# Mutational analysis of a nanobody against phosphoribosyl-ATP diphosphatase

The target was a bacterial phosphoribosyl-ATP diphosphatase.

Target sequence: MTNFEKVRLFMKTYGQEVKDKAGFSDAKTNKLRIDLIKEELEELTEAMQDENLLEVADALTDILYVTYGAGHAFGIDLDKCFEEVQNSNMSKLGEDGKPIYNEAGKVMKGPNYFKPDLSKYLN

Starting nanobody (VHH), numbered sequentially: EVQLLESGGGLVQPGGSLRLSCAASGFKSRSYFMSWVRQAPGKGPEWVSGIFWRTGSTYYADSVKGRFTISRDNSKNTLYLQMNSLRAEDTAVYYCARSPPIGFGFAFDYRGQGTLVTVSS

Here is the predicted structure of the unmutated complex.
Amino acid sequence: MTNFEKVRLFMKTYGQEVKDKAGFSDAKTNKLRIDLIKEELEELTEAMQDENLLEVADALTDILYVTYGAGHAFGIDLDKCFEEVQNSNMSKLGEDGKPIYNEAGKVMKGPNYFKPDLSKYLN
Amino acid sequence: EVQLLESGGGLVQPGGSLRLSCAASGFKSRSYFMSWVRQAPGKGPEWVSGIFWRTGSTYYADSVKGRFTISRDNSKNTLYLQMNSLRAEDTAVYYCARSPPIGFGFAFDYRGQGTLVTVSS
Repeated sequence: MTNFEKVRLFMKTYGQEVKDKAGFSDAKTNKLRIDLIKEELEELTEAMQDENLLEVADALTDILYVTYGAGHAFGIDLDKCFEEVQNSNMSKLGEDGKPIYNEAGKVMKGPNYFKPDLSKYLN
Repeated sequence: EVQLLESGGGLVQPGGSLRLSCAASGFKSRSYFMSWVRQAPGKGPEWVSGIFWRTGSTYYADSVKGRFTISRDNSKNTLYLQMNSLRAEDTAVYYCARSPPIGFGFAFDYRGQGTLVTVSS
């Protein structure tokens, strides 16, 4: 099971809404999903200020968990979306399979670059 | 050991007010979602209100919006529910409950013993 699939199992087990089609939820759920990510981001902020690496690892993992939860709450397949974004990011390479840089050191788009298209996963 | 102890319940007339308290102990330093849940006689539990402990963001069931206020005092490790404009249908045992943030009112790991609120003439 992927991490995204594990979060789906948790949500179904505890009666949290999982959408099969992409779409926003009701206003309370939408606010809750935003506030949940904020809560875990605040945990990370405090862990970084405390220089506590164990707590940083916990907070980062919690951020992943609640982000996947939002994906399920809105019916967005984040495994597919992540793959699309990854393929797009890696498509910036030149024909020799290496990054292309201009004179200023900026990474340029190679000849096979494509923008991510997430719309095909929102149906 | 985690303990949640509710207090402040009692008999009150319709339109009256009560303030419930939940004293928490045994918590480690972690984020939690804290809730008030009520159960009327012969009915299933009903989530009433909740708060994210770190950010303080609050949530209310539609049945209590505008009448109830949830709050917390970090220095006393205490959760509160201010209940105003009470109605007969608010009669229930009120429980304080804790969940990890990802559970936010669904995945309680601890619950108190409850305090009885009776709204009657």

All structures and binding effects were computed rather than measured.

## Candidate 1

The binder received histidine in place of Ile102 and glycine in place of Phe104, both in CDR3. Ile102 had contacted target Phe10, Gln16, Tyr65 and Val66, and Phe104 target Gln16, Leu32, Arg33 and Leu36. The pair was predicted to be affinity-neutral and was not kept. His102 hydrogen-bonded to target Asp62, possibly offsetting the lost phenylalanine packing.

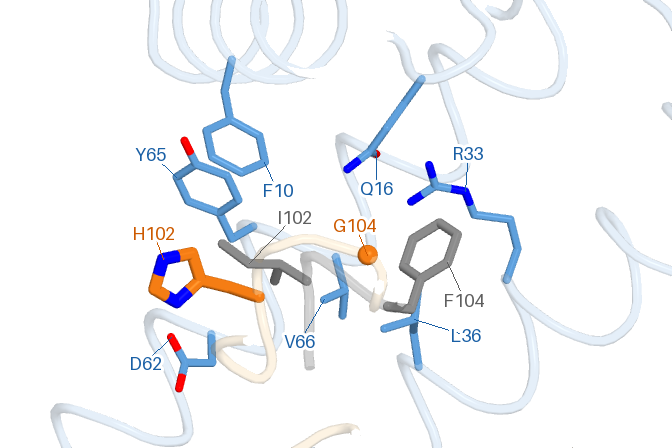
His102 and Gly104 near target Gln16, Leu36, Asp62 and Tyr65, with old side chains gray, new ones orange and target residues blue. Dashes in these pictures mark polar contacts in a single prediction; only those that persist from model to model count as bonds in the text.

## Candidate 2

Tyrosine in place of Phe52 (CDR2) accompanied threonine in place of Phe104. Both phenylalanines had rested on target Leu32 and Leu36, with Phe52 also reaching Asp35 and Glu39. All told, the variant was predicted to bind far more weakly and was discarded. No reliable pose emerged, so contacts could not explain the loss.

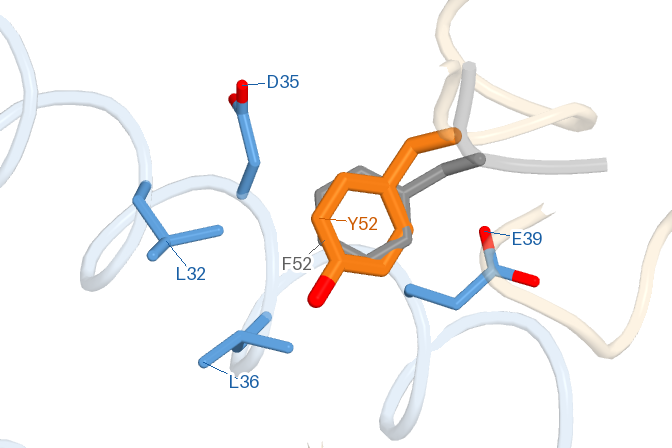
Tyrosine in place of Phe52, with target Leu32, Asp35, Leu36 and Glu39.

## Candidate 3

This candidate had histidine in place of Phe52 and arginine in place of Pro101, a CDR3 residue lying against target Glu39 and Glu40. Against the reference, it was predicted to be a much poorer binder and was dropped. Its placement was uncertain; losing either hydrophobic packing or proline's rigidity may have contributed.

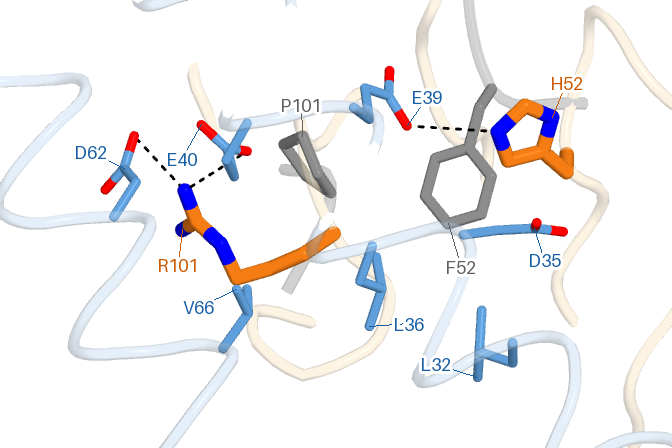
His52 and Arg101 mutations, with target Leu36, Glu39 and Glu40.

## Candidate 4

Lysine was introduced in place of Arg30 (CDR1), which had no stable contact, and histidine in place of Tyr59 (CDR2), which had touched target Lys31, Leu32 and Asp35. With these mutations, the modelled complex seemed more tightly bound, and the candidate became the reference.

His59 kept that packing and a hydrogen bond to Asp35, while the backbone of binder Thr58 gained one to Lys31. Lys30 only grazed the target, so the smaller ring's fit was a plausible, though unisolated, cause.

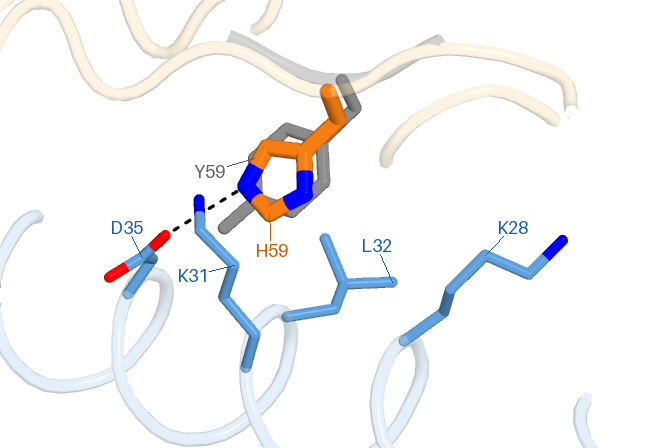
Histidine in place of Tyr59, with target Lys28, Lys31, Leu32 and Asp35.

## Candidate 5

Tryptophan in place of Phe52 was combined with glycine in place of Arg54, which had lain along target Glu42 and Glu43 and formed a salt bridge with Glu46. Following these CDR2 mutations, predicted binding was far weaker, and the reference stood. The binder could not be placed confidently. Crowding by tryptophan or added loop flexibility might have been responsible.

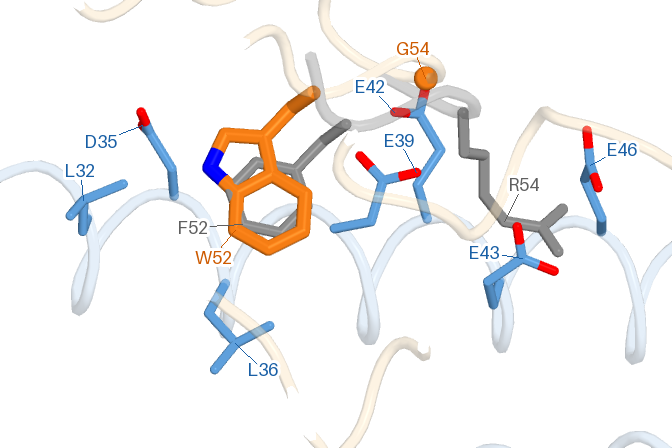
Trp52 and Gly54 mutations, with target Leu36, Glu39 and Glu46.

## Candidate 6

CDR3 received phenylalanine in place of Gly103, which had only brushed target Gln16, and glycine in place of Phe104, removing the ring beside target Leu32 and Leu36. The computed effect was affinity-neutral, and neither was retained. Phe103 settled against target Phe10 and Tyr14, suggesting that one aromatic contact compensated for another.

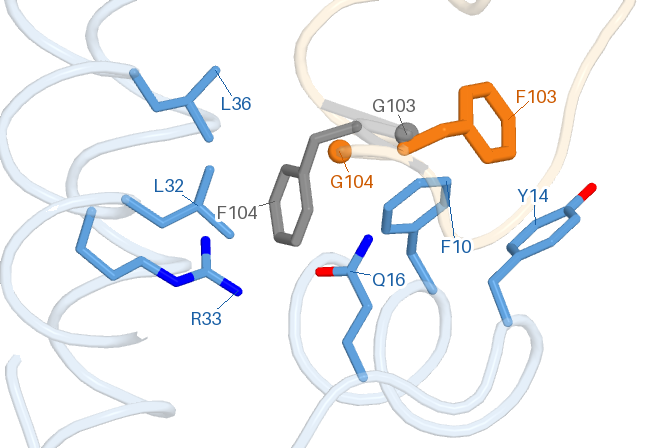
Phe103 and Gly104 mutations, with target Phe10, Tyr14, Leu32 and Leu36.

## Candidate 7

Tyrosine returned in place of His59, beside target Asp35, with leucine in place of Ile102, beside target Phe10 and Tyr65. All told, the variant was expected to bind more weakly and was set aside. Both positions kept their partners, but the salt bridge from binder framework Asp62 to target Lys28 disappeared, perhaps reflecting a shifted fit.

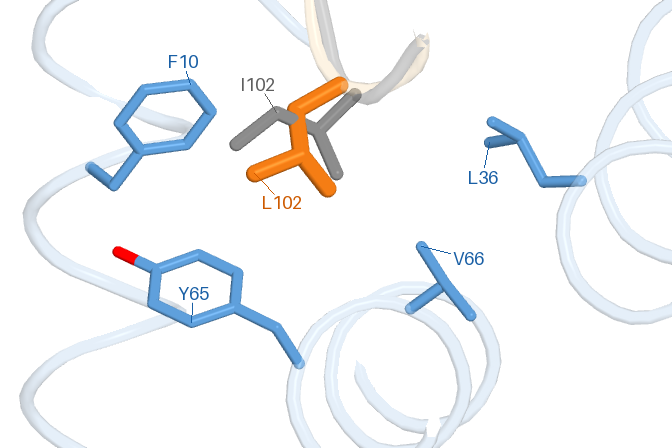
Leucine in place of Ile102, with target Phe10, Leu36, Tyr65 and Val66.

## Candidate 8

The mutations were lysine in place of Ser31 (CDR1), which had skimmed target Glu43, and tyrosine in place of Thr58, whose backbone bonded to target Lys31. Against the reference, they were predicted to give a poorer binder and were rejected. The backbone bond persisted, and the new lysine formed salt bridges with target Glu43, Asp58 and Asp62. These gains left the decline unexplained.

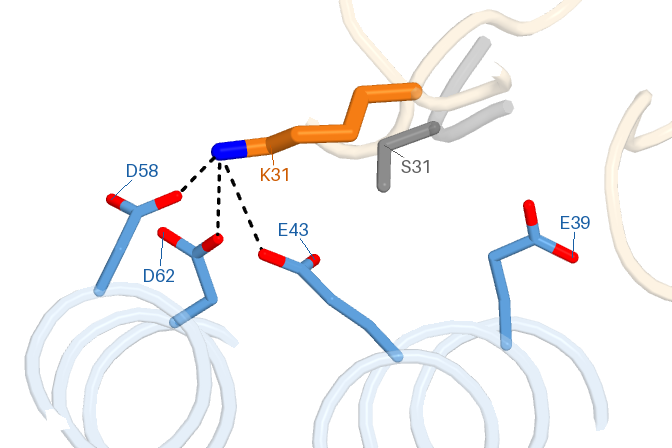
Lysine in place of Ser31, with target Glu39, Glu43, Asp58 and Asp62.

## Candidate 9

Lysine in place of His59 and isoleucine in place of Phe104 removed two rings that had contacted target Leu32. With this pair, the modelled complex seemed far more loosely bound, and the reference was unchanged. No dependable pose was obtained, although repulsion from target Lys31 was conceivable.

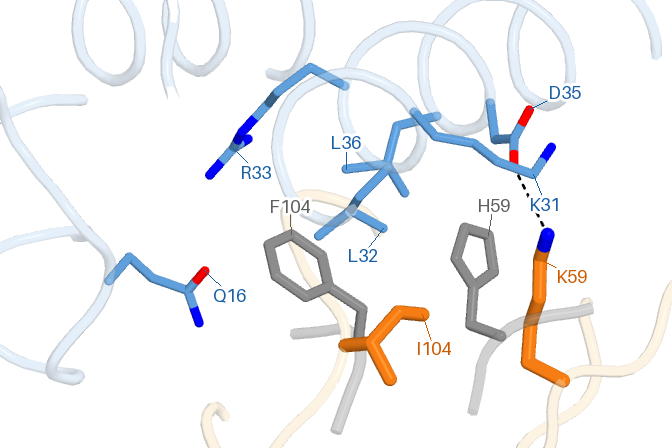
Lys59 and Ile104 mutations, with target Lys31, Leu32, Asp35 and Leu36.

## Candidate 10

Isoleucine was tested in place of Arg54, the partner of target Glu46, with tryptophan in place of Phe104, beside target Leu32 and Leu36. Following these mutations, the nanobody was predicted to bind about as strongly as before, and neither was adopted. Ile54 lacked the salt bridge but preserved packing and the backbone bond to target Glu39, while Trp104 kept phenylalanine's partners. The charge thus appeared dispensable in this combination.

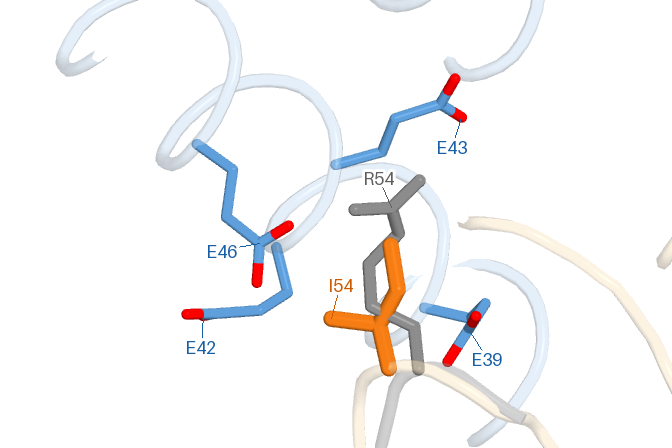
Isoleucine in place of Arg54, with target Glu39, Glu42, Glu43 and Glu46.

## Candidate 11

Tryptophan in place of His59, which had bonded to target Asp35, came with serine in place of Ile102, which had touched target Phe10 and Tyr65. The pair was predicted to be strongly affinity-reducing and was discarded. Trp59 still bonded to Asp35, but Ser102 retained only its backbone bond to target Gln16. Lost packing against the aromatic residues, or excess bulk at position 59, probably contributed.

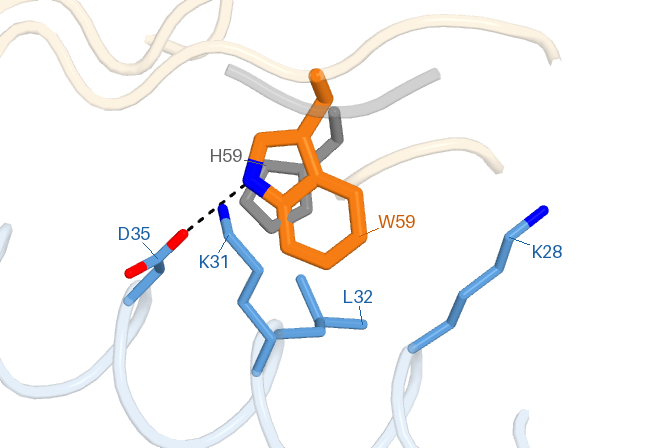
Tryptophan in place of His59, with target Lys28, Lys31, Leu32 and Asp35.

## Candidate 12

CDR3 received glycine in place of Phe106 and valine in place of Ala107. The alanine had rested on target Tyr14, which the phenylalanine scarcely reached. All told, the variant was predicted to bind more strongly and became the reference.

Val107 stayed against Tyr14, Gly106 made no lasting contact, and binder Lys30 gained a salt bridge to target Glu46. Valine may have covered the ring better, or glycine may have relaxed the loop.

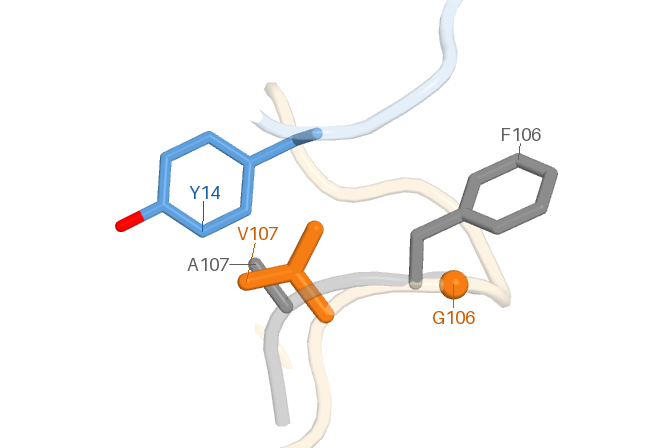
Gly106 and Val107 mutations, with target Tyr14.

## Candidate 13

Arginine returned in place of Lys30, then paired with target Glu46, alongside valine in place of Phe104, which had covered target Gln16, Leu32, Arg33 and Leu36. Against the reference, the predicted result was a poorer binder, which was not kept. Arg30 paired with target Asp62 instead. Val104 made a backbone bond to Gln16 but packed against only the leucines, possibly an inadequate substitute for the ring.

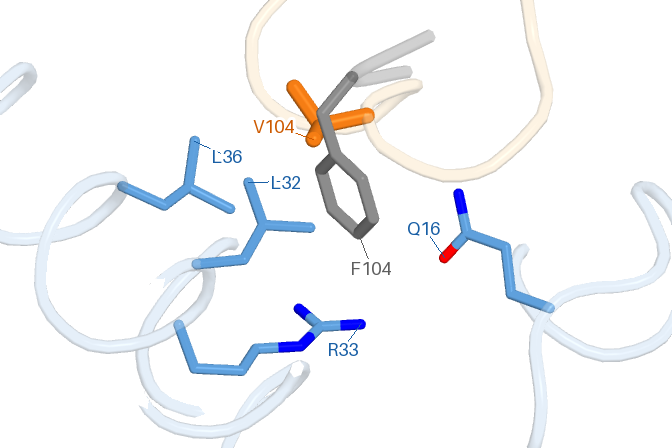
Valine in place of Phe104, with target Gln16, Leu32, Arg33 and Leu36.

## Candidate 14

Arginine in place of Ile102, which had lain against target Phe10 and Tyr65, was paired with phenylalanine in place of Gly103, near target Gln16. With both, the modelled complex seemed more tightly bound, and this became the reference.

Arg102 preserved the packing and the backbone bond to Gln16, while Phe103 added contacts with target Phe10 and Tyr14. Unlike in candidate 6, binder Phe104 remained, so the two rings may have acted together, although arginine's contribution was not separated.

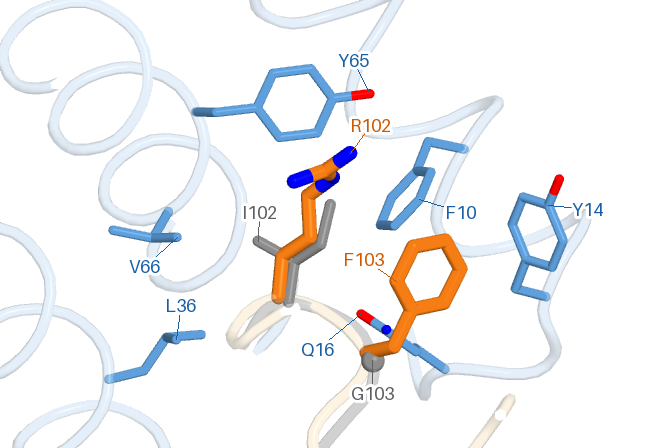
Arg102 and Phe103 mutations, with target Phe10, Tyr14, Gln16 and Tyr65.

## Candidate 15

Tyrosine was introduced in place of Ser31, by then hydrogen-bonded to target Glu43, and lysine in place of His59, bonded to target Asp35. Following these mutations, computed binding was far weaker, and both were dropped. Tyr31 bonded to target Glu55 instead. Lys59 formed a salt bridge with Asp35 but approached target Lys31, whose bond to binder Thr58 was lost. Charge repulsion would also fit candidate 9.

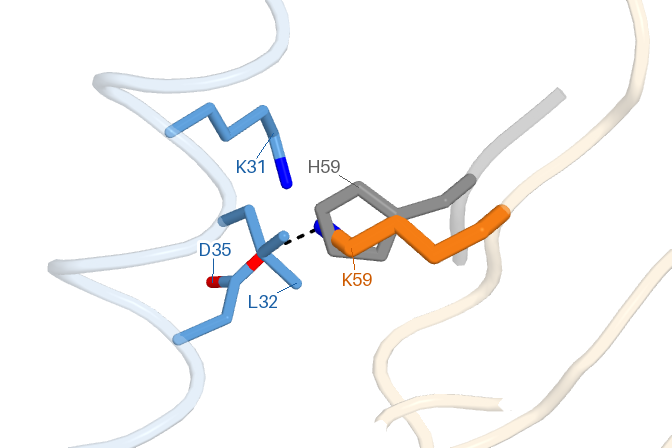
Lysine in place of His59, with target Lys31, Leu32 and Asp35.

## Candidate 16

Tyrosine in place of His59, beside target Asp35, accompanied leucine in place of Arg102, beside target Phe10 and Tyr65. The pair was predicted to be affinity-reducing and was not adopted. Leu102 additionally reached target Val66, but binder Pro101 lost its packing and binder Asp62 its salt bridge to target Lys28. As in candidate 7, the combination may have displaced other parts of the interface.

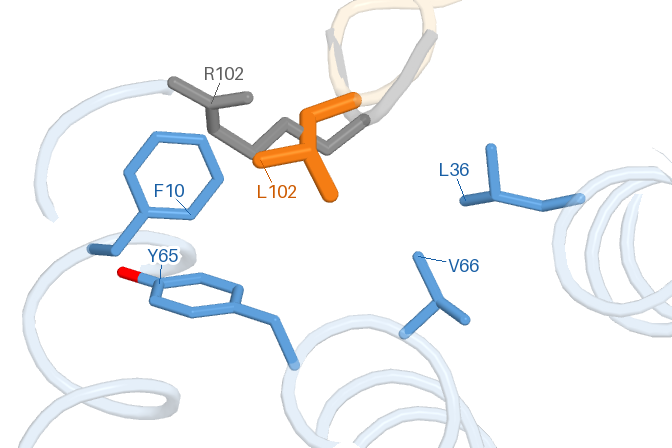
Leucine in place of Arg102, with target Phe10, Leu36, Tyr65 and Val66.

## Final design and interface preferences

Candidate 14 was the best overall, with predicted binding far stronger than at the start. It carried Lys30, His59, Arg102, Phe103, Gly106 and Val107.

Final sequence: EVQLLESGGGLVQPGGSLRLSCAASGFKSKSYFMSWVRQAPGKGPEWVSGIFWRTGSTHYADSVKGRFTISRDNSKNTLYLQMNSLRAEDTAVYYCARSPPRFFGGVFDYRGQGTLVTVSS

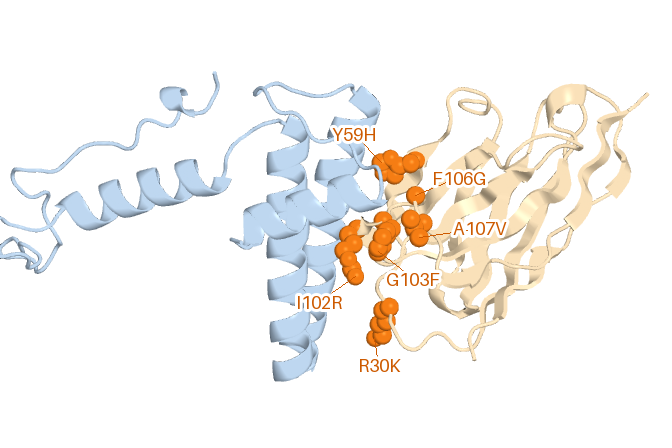
The final complex, with the target pale blue, the binder pale orange and mutated side chains as orange spheres.

Because mutations came in pairs, individual preferences remained inferences. In CDR3, the predictions favored broad packing: arginine or isoleucine at 102 against target Phe10 and Tyr65, Phe103 and Val107 (with Gly106) against target Tyr14, and an aromatic residue at 104 over target Leu32 and Leu36. In CDR2, they favored Phe52 on those same leucines and a compact histidine at 59 bonding to target Asp35, with positions 54 and 55 hydrogen-bonded to target Glu39.

The predictions disfavored variants that replaced Phe52, enlarged Ser31, or placed lysine or tryptophan at 59, serine or leucine at 102, or a β-branched residue at 104. Despite the target's acidic surface, they favored preserved packing and added aromatic contact more consistently than extra salt bridges.